Editing a nanobody against an acyl-CoA thioesterase

The target is an acyl-CoA thioesterase from Eubacteriales, possibly a single domain of it: MEVKTQKDSYTVMTELVLSSHVNGSGRLFGGQLMSWMDIAGAICAKRHANCEVVTASAHQLEFFNPALPNDIIIITAEIYNVGRTSMKVHVNVSVEEYGKDRNKTIKTCSAVFVYVAIDKDGIKHQVPKLRLEDGTVLGKSE

The starting nanobody, numbered sequentially rather than by an antibody scheme, was: EVQLVESGGGLVQAGGSLRLSCVASGIDISDHVLAWYRQPPGNERDWVATIIGESTDYADSVKGRFTVSRDNAKNTLYLQMNSLEPEDTATYYCWDIMDKIWGQGTLVTVSS

Modelled complex:
């Protein structure tokens, strides 16, 4: 049984918010943001599973601060739990402050996406177990 | 120094209830992603529940019996455990997913 770490799949995406991405209030459209978050999560899940994945659900979506035109957003995806075929990925979105220290970001959004690994016939496929930094191993063998 | 300290564990009879607390210091948990995990004796650690903001999610084995919550003013995460079963016997850990910080754990023993 293959075992992978969180670092094996950790994913960072960077996007620039354009005027075409905003709603009538001048803020980043939630649908666009969700699309970017799902892409980041799917890449993370594909890296863990090493096969095709499908989005099963998105939950625990929380908005903290808006994103505005010309903001640089940083999207991170990190796997934190696995079942036999399923993967829970925490996706975080932050805004990088313009003209300031690049290490300073403002938390914008957080959610959990669930992905399921599938084979070429669309049948659920077993994923590797997950080893956390303290050595804890998560995952089911069946 | 960042610390998570669990408390509230103990011995309880099947069907009983316990409320676990996880007090954080050195960080403000209000916008963090927090979770409860448990490790049954001789077994691997299992996910129990996750809270993000006010949104909660639960493992199937505890849905309807356990409730995760937090009090941001007290910088404290809670796990209310009702209708306890012997299978719930485990050391319970709180975990800050983003900072990858574990507490030391609190033991819950459910007797039949």
């Amino acid at each position: 049984m293959e075992v992978k770490t969180q670092k094996d799949s950790y994913t960072v995406m960077t996007e620039l918010v354009l005027s075409s991405h905003v709603n009538g209030s001048g803020r980043l459209f939630g649908g666009q943001l969700m699309s970017w978050m799902d892409i980041a999560g799917a890449i993370c899940a594909k890296r863990h599973a090493n096969c095709e994945v499908v989005t099963a659900s998105a939950h625990q979506l929380e908005f903290f601060n808006p994103a505005l035109p010309n903001d640089i957003i940083i999207i991170t995806a990190e796997i934190y739990n696995v079942g036999r075929t399923s993967m829970k990925v925490h996706v975080n979105v932050s805004v990088e402050e313009y003209g300031k220290d690049r290490n300073k970001t403002i938390k914008t959004c957080s959610a959990v996406f669930v992905y399921v690994a599938i084979d070429k016939d669309g049948i659920k496929h077993q994923v590797p177990k997950l080893r956390l930094e303290d050595g804890t191993v998560l995952g089911k063998s069946e | 120094e960042v610390q998570l300290v669990e408390s509230g564990g103990g011995l309880v009879q099947a069907g009983g209830s316990l409320r676990l607390s996880c007090v954080a210091s050195g960080i403000d948990i209000s916008d963090h992603v927090l979770a409860w995990y448990r490790q049954p004796p001789g077994n691997e650690r299992d996910w129990v529940a996750t809270i993000i903001g006010e949104s909660t999610d639960y493992a199937d084995s505890v849905k309807g019996r356990f409730t995760v919550s937090r009090d941001n003013a007290k910088n404290t995460l809670y796990l209310q455990m009702n209708s306890l079963e012997p299978e719930d016997t485990a050391t319970y850990y709180c975990w800050d997913i983003m900072d990858k910080i574990w507490g030391q754990g609190t033991l819950v023993t459910v007797s039949s």

Every structure and every change in binding described here was predicted, not measured.

The first step was I52Y + G53F + D57S, and the predicted verdict on binding was strongly unfavorable. In the binder's CDR2, I52 had rested against target Q60 and E62, G53 had grazed E62, and D57 had touched Q60. The variant could not be placed reliably. Two new aromatic rings may have crowded the loop, but no edit could be blamed individually.

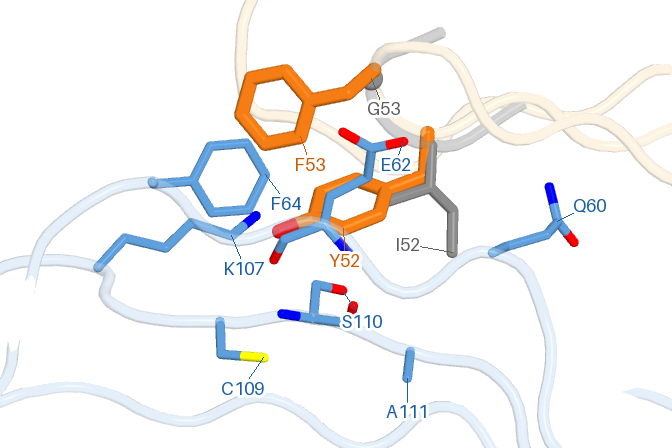
I52Y + G53F overlaid on the earlier pose near target Q60, E62 and A111, with old side chains gray, new ones orange and target residues blue. Here and below, any dashes link polar atoms that lie close in one sampled model; the text counts only contacts that most of the models share.

With I97T in place, predicted binding was much weaker than for the working design, still the starting sequence. I97, in CDR3, had leaned on Y80 in a target strand. Threonine is smaller and more polar, so it probably made a poorer partner for the ring, although the variant's position was too uncertain to confirm this.

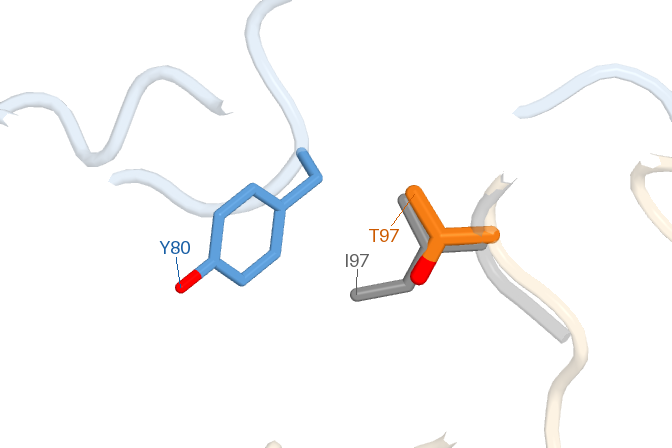
I97T overlaid on the earlier pose beside target Y80.

The K100H variant was modelled as binding less strongly than the working design. CDR3 residue K100 had formed salt bridges with target E78 and E133. No dependable pose emerged, but histidine, being shorter and mostly uncharged at neutral pH, would be unlikely to replace those bridges.

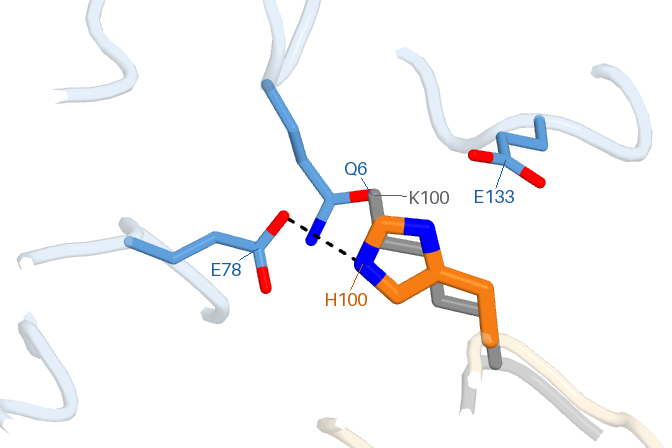
K100H with target Q6, E78 and E133.

D57H was expected to weaken binding greatly. In CDR2, D57 had lain against target Q60. The edit exchanged a small acid for a larger ring, and either lost charge or added bulk could have mattered. Without a trustworthy pose, the contacts could not say which.

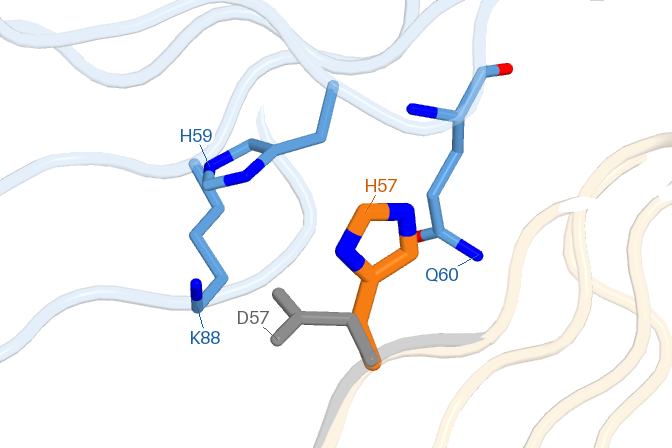
D57H overlaid on the earlier pose near target H59, Q60 and K88.

For T56N + W95V + I97K, the computed outcome was a loss in binding. CDR2 residue T56 had only brushed target Q60, whereas CDR3 residues W95 and I97 had sat against target L132 and Y80. The variant found no settled position. Shrinking one hydrophobic side chain and charging another plausibly hurt, but their effects could not be separated.

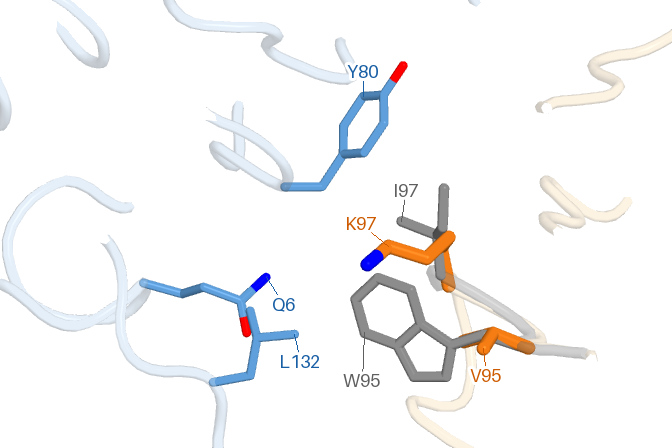
W95V + I97K overlaid on the earlier pose near target Y80 and L132.

As for M98F, the binder was predicted to hold the target far more loosely. M98, in CDR3, had rested on H90 in a target strand. The variant's placement was unreliable, though a rigid phenyl ring might not fit where flexible methionine had.

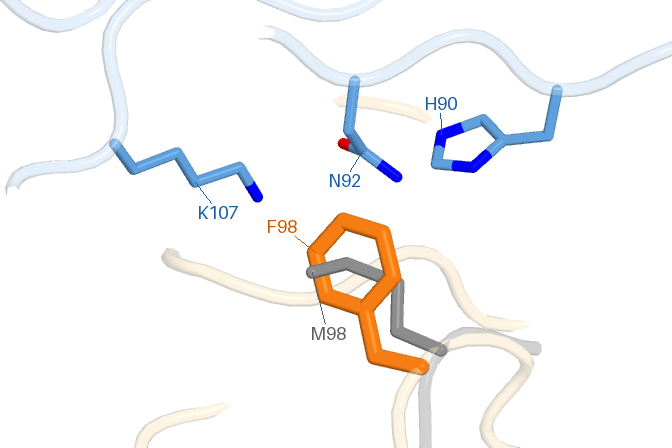
M98F with target H90, N92 and K107.

For M98N, the predicted verdict was favorable, and the variant became the working design. The binder's N98 gave up methionine's contact with target H90 and only grazed target K107, so new contacts did not explain the gain. Together with the phenylalanine result, this suggested that the spot suited a smaller, polar side chain.

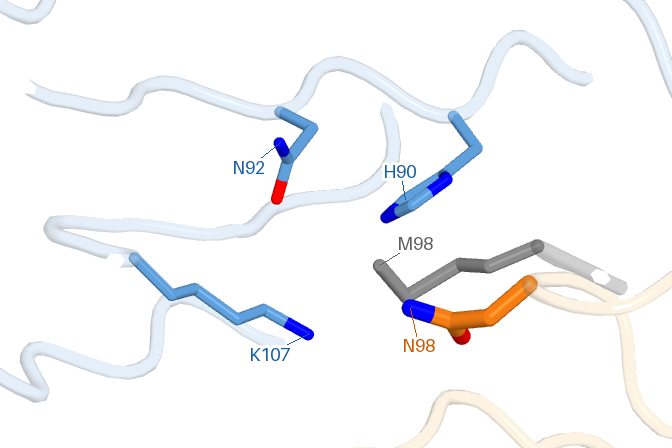
M98N with target H90, N92 and K107.

With I29L in place, computed binding was about the same as for the working design, and the edit was not kept. Neither side chain at this CDR1 position made lasting contact with the target, which probably explains why a swap between similar hydrophobic residues mattered so little.

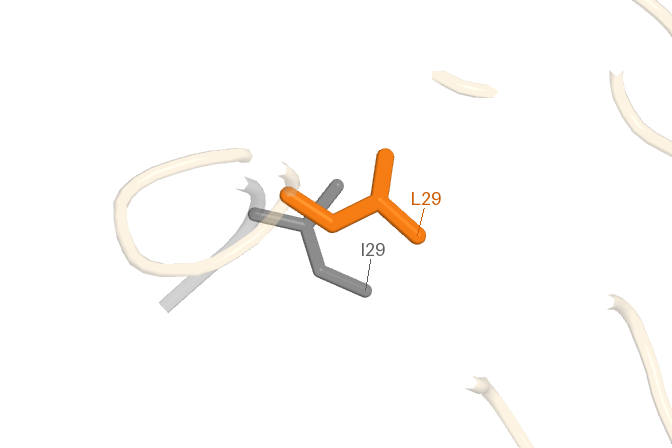
I29L, with no target residue close enough to be drawn.

The I52K variant appeared in the prediction to bind less strongly than the working design. The binder's I52 had been nestled against target Q60, E62 and A111. Lysine made a salt bridge with E62 and hydrogen bonds to the Q60 backbone and to S110, but left A111. Elsewhere, binder D31 traded a backbone hydrogen bond to target K107 for a salt bridge, and binder D46 lost its bridge to target K140. The new polar contacts perhaps failed to repay the cost of pulling a charge out of water.

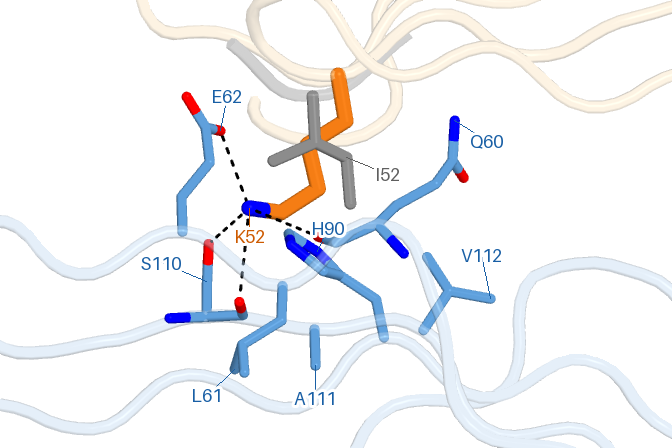
I52K with target Q60, E62, S110 and A111.

V33Y was expected to weaken binding. In CDR1, V33 had touched target H90. Tyrosine kept that contact, spread across target S110, A111 and V112, and hydrogen-bonded to the backbone of Q60, S110 and A111. Meanwhile, contact with target N81 passed from binder W47 to Y37. The richer contacts did not account for the loss, though the ring may have nudged the binder into a poorer fit.

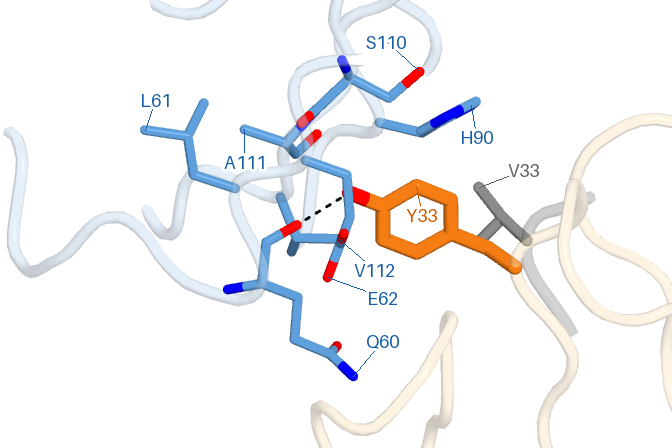
V33Y with target Q60, H90, S110, A111 and V112.

The modelled outcome of I52R was a large loss in binding. Arginine replaced the CDR2 isoleucine that had met target Q60, E62 and A111, and no reliable pose resulted. As with lysine, a long, positively charged side chain seemed ill suited here, despite the target's nearby glutamate.

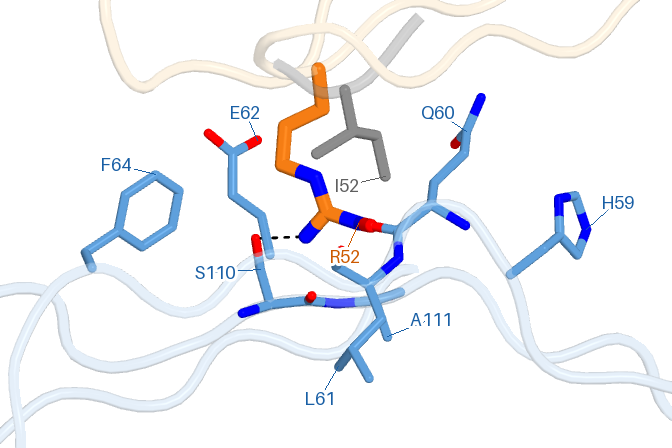
I52R with target Q60, E62 and A111.

With V33Y + I52T + D57H, the binder was predicted to grip much more loosely. In the working design, V33 touched target H90, I52 met Q60, E62 and A111, and D57 lay along H59 and Q60, hydrogen-bonding to H59. The variant's own contacts were uncertain. V33Y and D57H had each been unfavorable alone, so little could be learned about threonine.

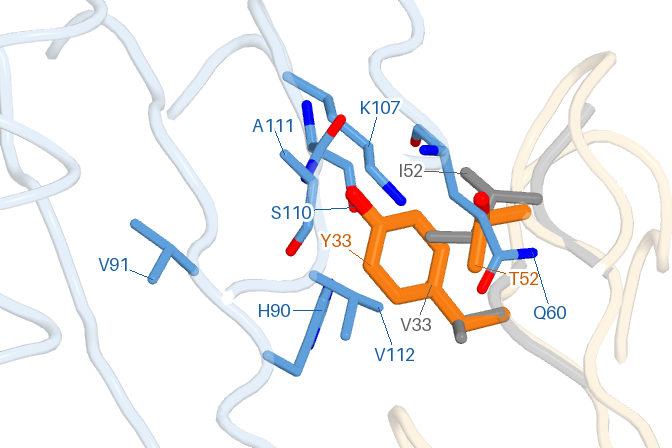
V33Y + I52T overlaid on the earlier pose near target Q60, H90 and A111.

For I52L + G53A + S55Y, the predicted verdict was strongly favorable, and all three CDR2 edits joined M98N in the working design. Binder residue 52 left target Q60 and E62 for L61 while keeping A111. A53 also met L61, where glycine had only skimmed E62. Y55 lay against target H59, whereas serine had made a backbone hydrogen bond with Q60. Elsewhere, binder V33 reached target V112, binder T50 let go of Q60, and binder D31 lost its backbone hydrogen bond to K107. The loop seemed to have exchanged hydrogen bonds for better hydrophobic and aromatic contact, though no single edit could be credited.

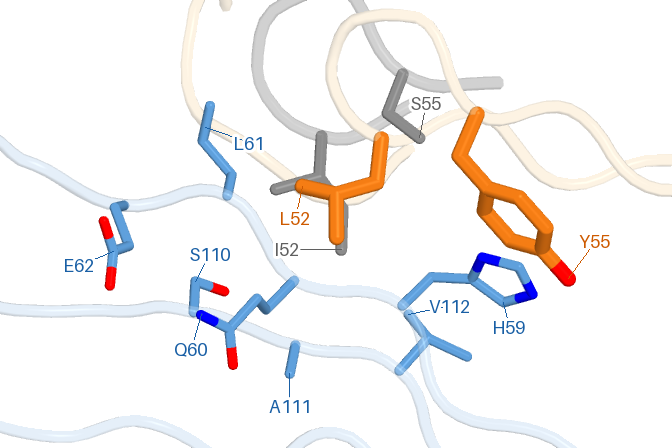
I52L + S55Y with target H59, Q60, L61 and A111.

With A53G in place, predicted binding was stronger than for the working design, and this return to glycine was kept. The binder's alanine had pressed on target L61, which glycine barely reached, while binder W95 gained contact with target Y80. Removing the methyl group may have let the loop settle more comfortably. The previous gain therefore seemed to come from L52, Y55 or both.

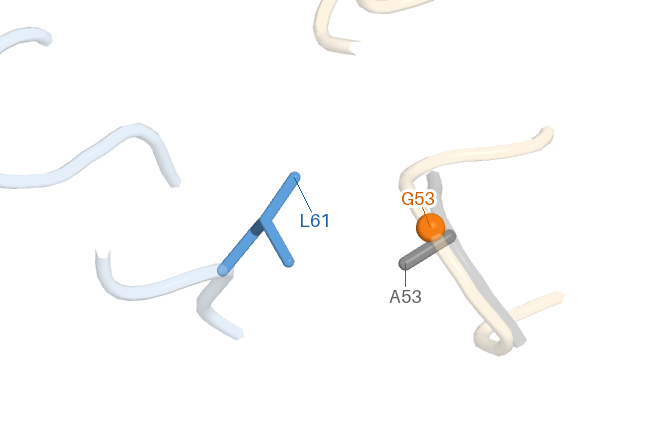
A53G beside target L61.

The L52V variant was computed to bind less strongly than the working design and was set aside. The binder's leucine had spanned target Q60, L61, S110 and A111. Valine kept only L61 of these and picked up V112, while binder Y55 gained a hydrogen bond to target H59. The shorter side chain probably filled the space less well.

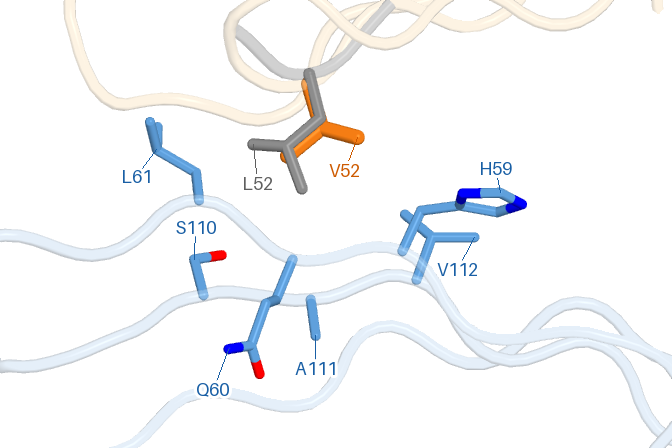
L52V with target Q60, L61, S110, A111 and V112.

The best design overall carried I52L + S55Y + M98N. It had a confidently modelled interface and was predicted to bind far better than the start: EVQLVESGGGLVQAGGSLRLSCVASGIDISDHVLAWYRQPPGNERDWVATILGEYTDYADSVKGRFTVSRDNAKNTLYLQMNSLEPEDTATYYCWDINDKIWGQGTLVTVSS

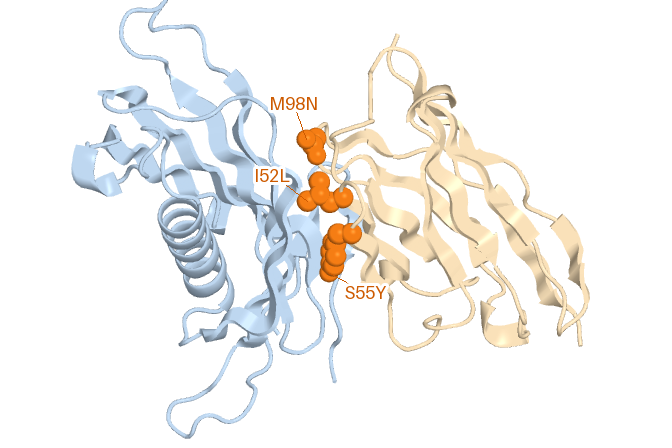
The final complex, with the target pale blue, the binder pale orange and side chains that differ from the start as orange spheres.

For this target, the predictions favored hydrophobic cover over its strands, supported by matched charges. In the binder's CDR2, that meant leucine at 52 against target L61 and A111, glycine at 53, and tyrosine at 55 against target H59, although the tyrosine was never tested alone. They also favored keeping D57, which ended in a salt bridge with target K88, and the compact V33 of CDR1 beside target H90 and V112.

In CDR3, the preferred residues were a hydrophobic I97 against target Y80 and H90, a small polar N98, and a positive K100 bridging target E78 and E133. W95 covered target Y80 and L132, but was changed only alongside other edits. Framework residues Y37, R45, W47 and W102 and the salt bridges of binder D31, E44 and D46 also supported the modelled interface, though none was edited.

The predictions argued against positive charge or a shorter side chain at binder position 52, aromatic rings at 33, 57 and 98, threonine at 97 and histidine at 100. They favored a good fit over extra hydrogen bonds, which repeatedly appeared in variants that fared worse.